User: How does a small protein grip a site where oily side chains lie among polar and charged ones? The target is the UPF0102 protein E4695_05495 from Alcaligenaceae, and the starting design is an 85-residue minibinder.

Target sequence: MSQPFTPAALARLAQRRALQRRTRGGNTQPKHLRQSPTQRIGQRYEDRAAQYLQEQGLCILTRNATSPFGEIDLIATDQHTLVFVEVRYRHHAYFDGAAASVNRSKQQRIRLSASFLLSHLCQQHFGGKLPPCRFDVVAFTDAELLWIPDAFT

Starting binder: SNGYKSPKQAALEMLDFLEQKLDNGLMSMKEVADVIKDKEPKMANFSEKTKSKVKELIKALEEGKAKKVKEVIKELKKELEKEPN

Structure prediction before any mutation:
């Protein structure tokens, strides 16, 4: 089965089809097309996390998937497992076990977002069947990366 | 908008999803109230009438009044439809 689009393009395409209300051109205002400095930093870490996970054998399905409950940074497959990934950055001076953890409120928003997206993901990538799922964290300090598979449930 | 969702569309989708979870027994009224309270800051720019209905819904959920919850959800969706895109 061929992959029809990049994961990010799939997420955007699905959302556009569901809404079908208006067209938004982002190129009429230069500032509209540019990410804020904070968004550019976060995007760089998300890109590095995606590359790292691909090197570990995961297939990236979607980036920056949105739901009414928040966004999921990366969605991937690890063989037959659907993996929802939270990417975190902290200054290395504060990096410890707690820096890699996701607080309970954020965990709940990620779970609700995953639940909201699950039907679509199953149909698009798993033939309509419910796969095993897990939640991973990729945590960065300045130059160090820590991947925590199955970081919470 | 074809490229992204408005705040009112996001709120309407949230309500549909949470109502489904309540109806199927997959979330308790308390859990739903907590989720809505967590999202209240994202609703700050809605009309005062809409924000008042959100608080009424939270109260009904916390009090466990199932019939009132269903009615307030219906009323809140109507108020949300009146919000600008």
């Amino acid at each position: 089965m061929s992959q029809p689009f990049t994961p990010a393009a799939l997420a955007r395409l699905a959302q556009r089809r569901a809404l079908q209300r208006r067209t938004r051109g982002g190129n009429t205002q230069p500032k509209h097309l540019r990410q804020s400095p904070t968004q550019r930093i976060g995007q760089r870490y998300e890109d590095r996390a995606a590359q790292y996970l691909q090197e570990q054998g995961l297939c990236i399905l979607t980036r920056n998937a949105t739901s009414p409950f928040g966004e999921i940074d990366l969605i991937a497959t690890d063989q037959h497992t659907l993996v929802f990934v939270e990417v975190r950055y902290r200054h290395h001076a504060y990096f410890d076990g707690a820096a890699a953890s996701v607080n309970r409120s954020k965990q709940q928003r990620i779970r609700l977002s995953a639940s909201f997206l699950l039907s679509h993901l199953c149909q698009q990538h798993f033939g309509g069947k419910l796969p095993p799922c897990r939640f991973d964290v990729v945590a960065f300090t300045d130059a160090e990366l820590l991947w925590i598979p199955d970081a919470f449930t | 908008s074809n490229g992204y969702k408005s705040p009112k569309q996001a709120a309407l989708e949230m309500l549909d999803f949470l109502e489904q979870k309540l109806d199927n027994g997959l979330m308790s009224m308390k859990e739903v109230a907590d989720v809505i309270k967590d999202k209240e800051p994202k609703m700050a720019n809605f009309s005062e009438k809409t924000k008042s209905k959100v608080k009424e819904l939270i109260k009904a959920l916390e009090e466990g009044k199932a019939k009132k919850v269903k009615e307030v959800i219906k009323e809140l969706k109507k108020e949300l439809e009146k919000e600008p895109n």

Model: It has to cover the greasy groups without stranding the polar ones. The target presents P68 and F69 on a loop beside the strand residues T66 and S67, along with helical S105, Q108, R109, L112, S115 and F116. All structures and outcomes here are predicted, not measured.

At the start, the binder's M14, F17, L18 and V35 gather around target F69. Binder M27 rests on target L112, while D38 pairs with target R109 and K39 hydrogen-bonds to the backbone of target P68. Each step is compared with the parent, the best design so far.

User: Binder A10, in the first helix, only grazes target P68. What does A10K do?

Model: It ranks worse. The pose shifts, and lysine still only brushes P68, so it probably brings a charge to the interface without useful packing in return.

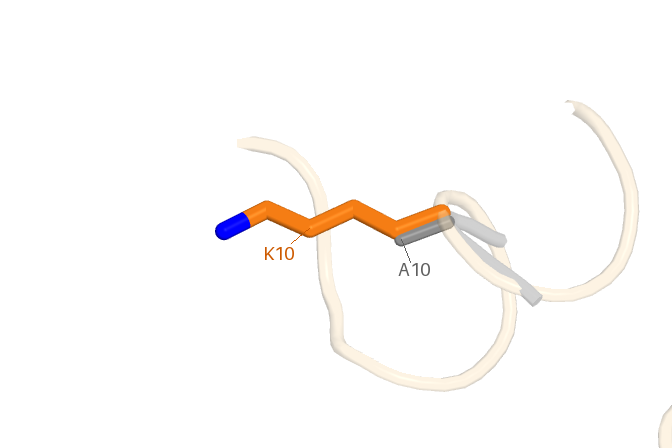
A10K, with no target residue near enough to draw; close-ups show old side chains in gray, new ones in orange and target residues in blue. Here and below, any dashes link polar atoms that lie close in one sampled model; some don't hold up in repeat predictions, and the text doesn't count them.

User: Binder V35, in the second helix, sits against target F69 and L112. How about V35Q?

Model: That ranks far worse, with no reliable pose. A polar amide is likely a poor fit between two hydrophobic side chains, where it would lose water without finding a hydrogen-bond partner.

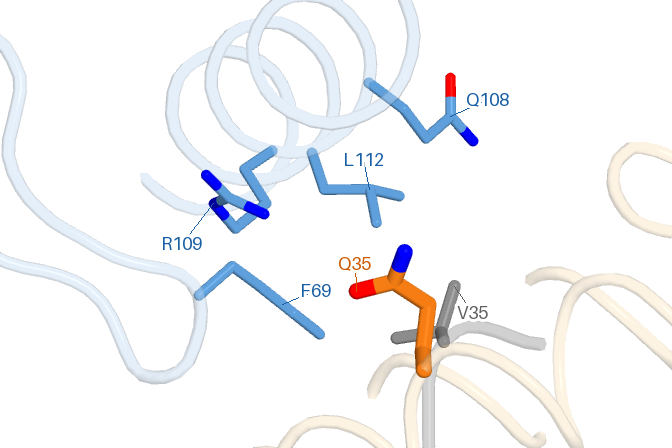
V35Q beside target F69, Q108, R109 and L112.

User: What if A10, with its faint touch on target P68, takes the substitution A10M?

Model: The design ranks better and becomes the parent. In a shifted pose, M10 packs against target S67 and P68, and binder M14 now reaches P68 too. An uncharged side chain with more reach than alanine seems to suit this edge of the site.

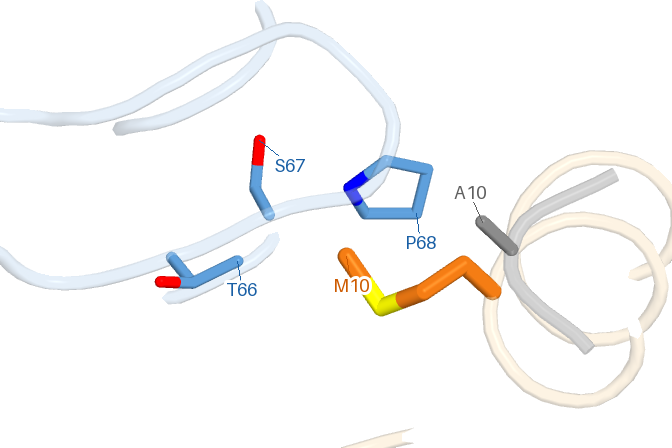
A10M with target T66, S67 and P68.

User: Next come E13M, F17L and D38S. Binder E13 lies on target F116, F17 touches target F69, S115 and F116, and D38 makes the salt bridge to target R109.

Model: Together they rank far worse, although hydrophobic contacts spread. M13 adds target P68, L17 adds target L112, and binder L18, K21 and M27 also find new partners. S38, however, hardly reaches R109. Losing the salt bridge or the aromatic ring may outweigh those gains, but this step cannot separate the causes.

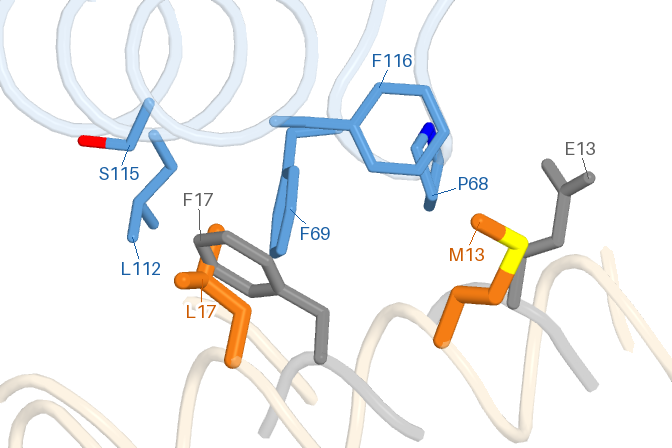
F17L and E13M among target P68, F69, L112, S115 and F116.

User: And M10Y, V35F and K39W? In the parent, M10 lies on target S67 and P68, V35 on target F69 and L112, and K39 now leans on F69.

Model: This variant ranks far worse and has no dependable placement. Three bulky rings may overcrowd the area around the target's loop.

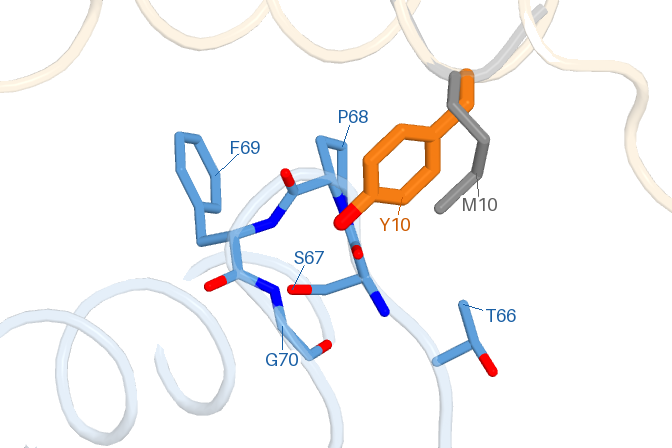
M10Y overlaid on the earlier design's pose, near target S67, P68 and F69.

User: Consider M10Q, F17T, L18Y and M27L. M10 covers target S67 and P68, F17 and L18 share target F69, F17 also meets target S115 and F116, and M27 touches target L112.

Model: The combination ranks far worse, and its pose is uncertain. Three of the substitutions add polar groups to a largely oily face, which plausibly spoils the packing.

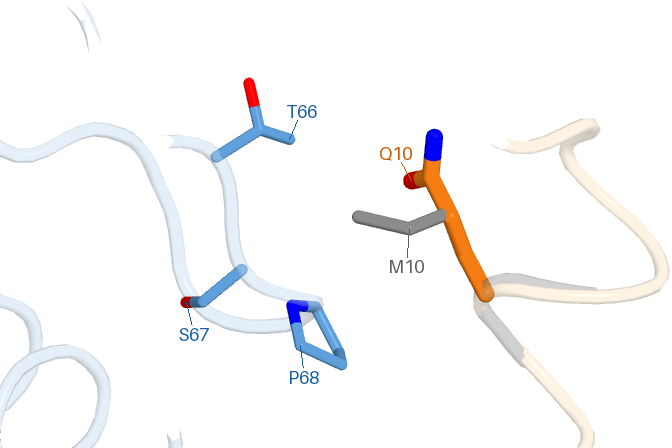
M10Q overlaid on the earlier design's pose, beside target T66, S67 and P68.

User: What about Q9N, M10T and K78E? Of these binder residues, only M10 keeps a steady contact, with target S67 and P68.

Model: The ranking is about the same, so the parent stays. T10 holds P68 but not S67, binder M14 lets go of P68, and N9 and E78 stay clear of the target. Methionine is apparently not the only workable residue at position 10.

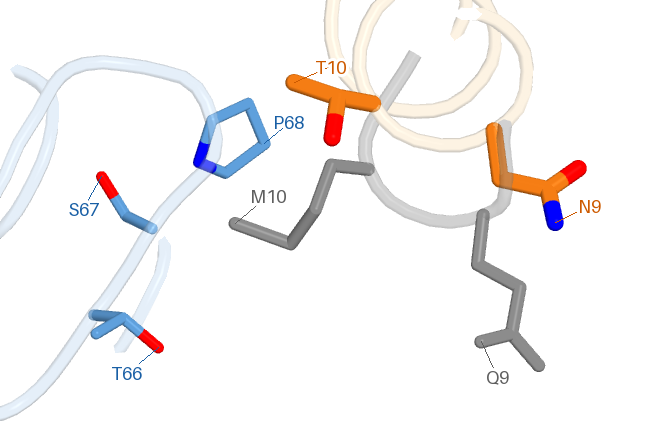
M10T and Q9N with target T66, S67 and P68.

User: How do E13D, F17H and L18I fare? E13 touches target F116, F17 spans target F69, S115 and F116, and L18 meets F69.

Model: They rank far worse, leaving no trustworthy pose. Histidine is more polar than phenylalanine, aspartate is shorter than glutamate, and isoleucine branches close to the backbone. Any of these could unsettle the first helix's fit.

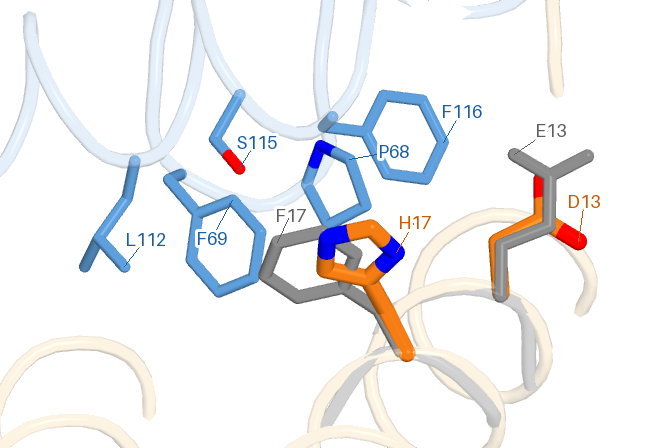
F17H and E13D overlaid on the earlier design's pose, with target P68, F69, L112, S115 and F116.

User: Binder Q20 has no lasting contact with the target. Does Q20K matter?

Model: It ranks about level with the parent and is not kept. Lysine finds no partner either, which probably explains the indifference.

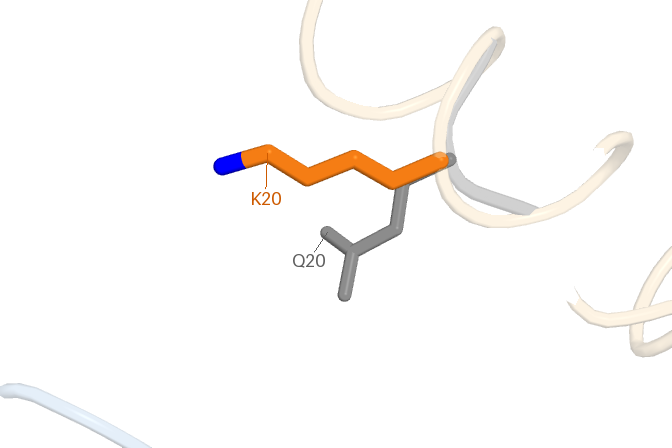
Q20K, with no target residue close enough to show.

User: Take M14L, F17M, K21A and K39Y. M14 sits on target P68 and F69, F17 on target F69, S115 and F116, and K39 on F69, while K21 skims S115.

Model: The set ranks far worse, without a convincing pose. Three side chains around target F69 change shape at once, so hydrophobic character alone may not preserve the fit.

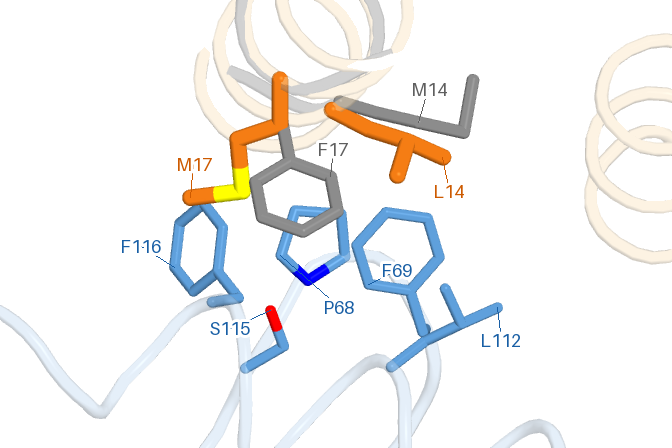
F17M and M14L overlaid on the earlier design's pose, near target P68, F69, L112, S115 and F116.

User: What of M10L, V35I and D38F? They replace the contacts of M10 with target S67 and P68, V35 with target F69 and L112, and D38 with target R109.

Model: Here the design ranks far worse, and no pose can be trusted. Phenylalanine cannot form the salt bridge, which is one likely cost, though the two milder substitutions could contribute.

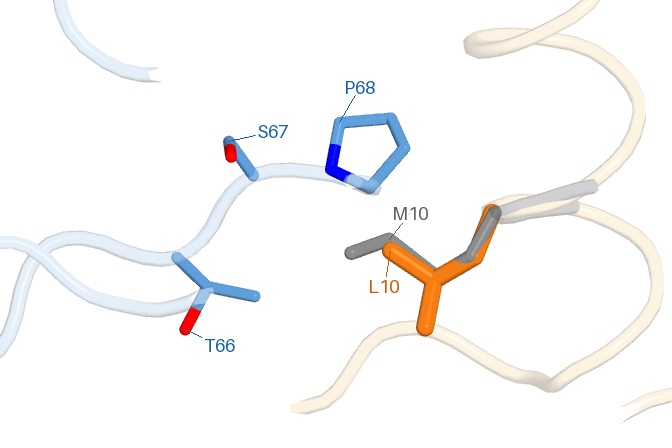
M10L next to target T66, S67 and P68.

User: Binder S52, in the third helix, makes no steady target contact. And S52E?

Model: The ranking hardly moves, and the parent stands. E52 also stays off the target, so its charge likely has little to act on.

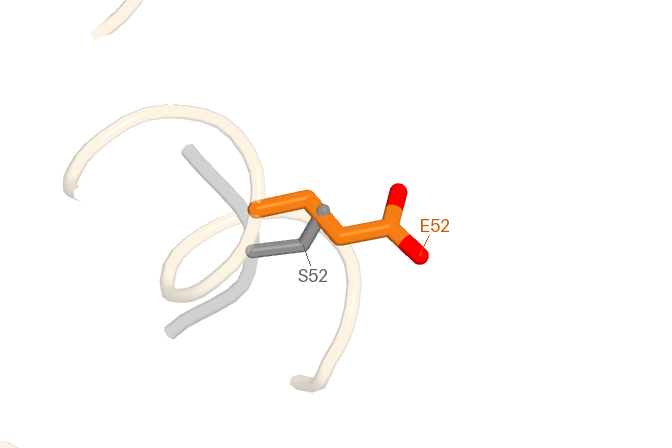
S52E, with no target residue within drawing range.

User: Suppose E13D, F17M, L18A and K39P come together. E13 rests on target F116, the other three on target F69, and F17 also on target S115 and F116.

Model: That ranks far worse, with the pose unresolved. Smaller side chains probably uncover F69, and proline may distort the binder's second helix.

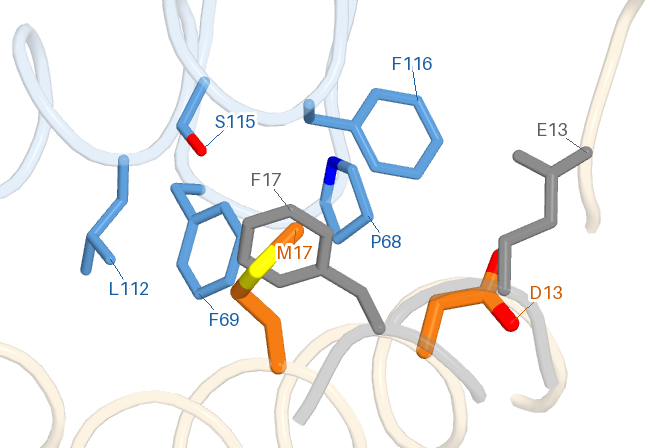
F17M and E13D with target P68, F69, L112, S115 and F116.

User: What happens with Y4N, D34E, K39M and K78E? K39 lies against target F69, and the others have no stable contact.

Model: This one ranks better, and all four pass into the new parent. M39 keeps the F69 contact, while N4, E34 and E78 remain off the target. Binder D38 gains a hydrogen bond to target S105 and packs against target R109. Methionine may cover the ring without placing a positive charge near that arginine, but no variant isolates K39M.

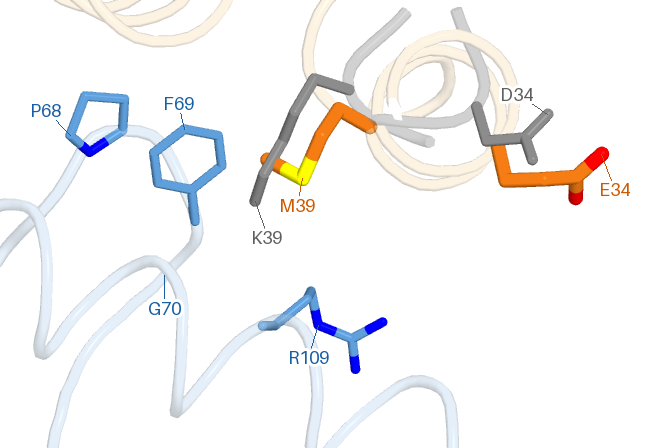
K39M and D34E with target P68, F69, G70 and R109.

User: From there, what about M10I, F17M and M39G? M10 now touches target S67, F17 target F69, S115 and F116, and M39 F69.

Model: The result ranks far worse. The pose moves, I10 lands on target P68 and F116, M17 adds target L112, and G39 loses contact. Binder L18 and K21 reach L112, and the backbone of binder L26 hydrogen-bonds to target R104. Meanwhile the hydrogen bonds from binder K21 to target S115 and from binder D38 to target S105 disappear. The new contacts seem not to repay those losses and the thinner cover on F69.

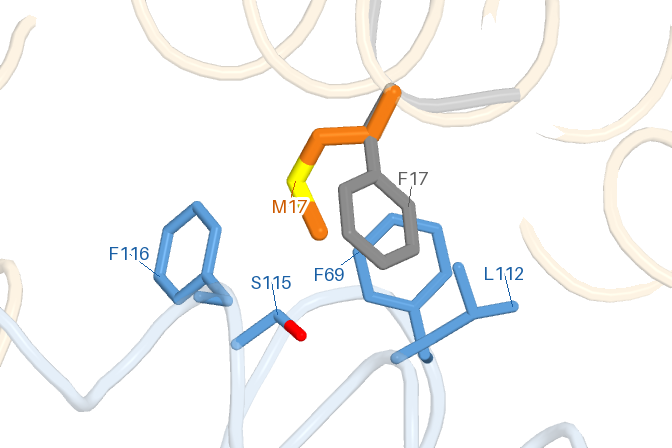
F17M, with the old binder overlaid on the new pose, beside target F69, L112, S115 and F116.

User: Binder L15, N24 and M43 all lack steady target contacts. How do L15V, N24A and M43F turn out?

Model: They rank better and are carried forward together. None of the new residues settles on the target, so contacts do not explain the gain. A change in the binder's own packing or helix stability is possible.

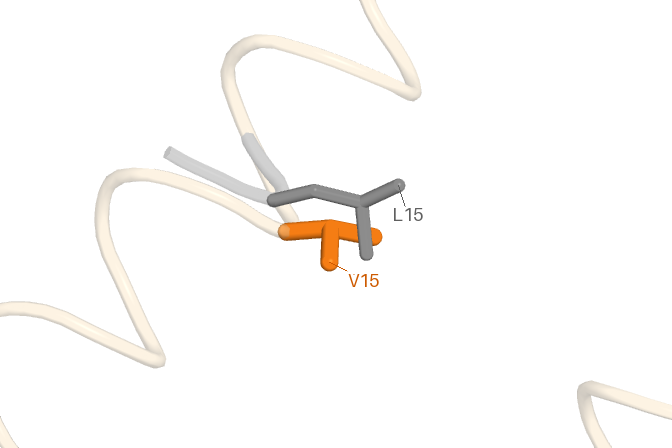
L15V, with no target residue near enough to appear.

User: Binder K21 hydrogen-bonds to target S115. What does K21Y do?

Model: It ranks worse, so lysine stays. Y21 keeps a hydrogen bond to S115 and adds packing on target L112, but the pose shifts. Accommodating the rigid ring may disturb the fit elsewhere.

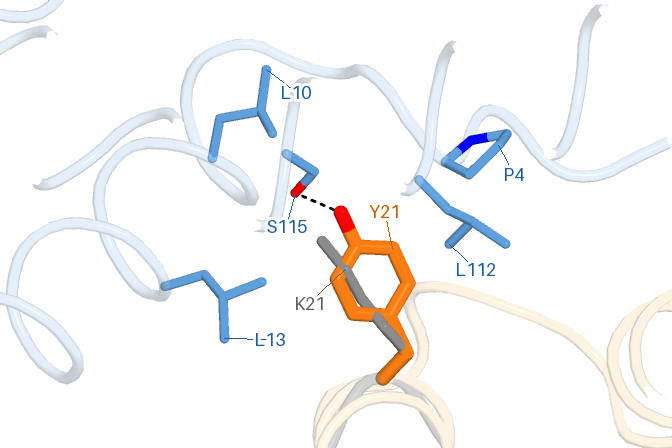
K21Y, with the old binder overlaid on the new pose, near target P4, L10, L13, L112 and S115.

User: Which design comes out on top?

Model: The one carrying Y4N, A10M, L15V, N24A, D34E, K39M, M43F and K78E. It ranks far better than the start, and its interface is predicted with confidence.

Final binder: SNGNKSPKQMALEMVDFLEQKLDAGLMSMKEVAEVIKDMEPKFANFSEKTKSKVKELIKALEEGKAKKVKEVIKELKEELEKEPN

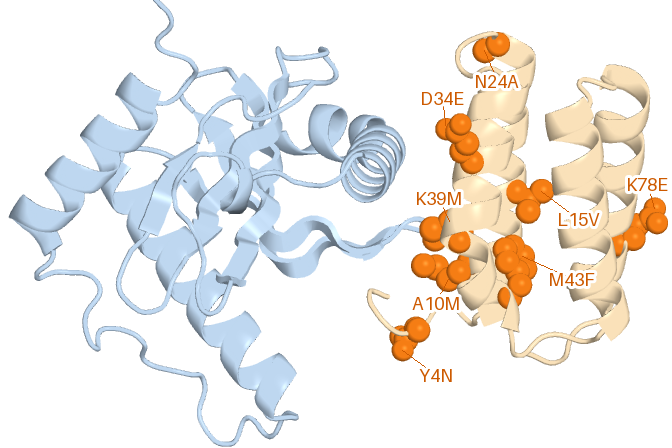
The whole final complex, with the target pale blue, the binder pale orange and side chains that differ from the start as orange spheres.

User: So what does this target want from a binder?

Model: The predictions favor a closely fitted hydrophobic cover for target F69, formed by binder M14, F17, L18, V35 and M39. Binder L18, M27 and V35 extend it over target L112. Position 35 appears to need a small nonpolar residue. Phenylalanine looks preferred at 17, where it also meets target S115 and F116, though every replacement comes with other substitutions.

At the rim, they favor an uncharged residue such as methionine at binder position 10, by target S67, with E13 lying across target P68 and F116. The polar anchors are binder D38, an acid serving target R109 and S105, and binder K21, a flexible donor for target S115.

They disfavor lysine at 10, glutamine at 35 and tyrosine at 21, along with combinations that remove the acid at 38 or reshape several side chains around target F69. Extra contacts are no guarantee of tighter predicted binding, especially when existing polar bonds are lost.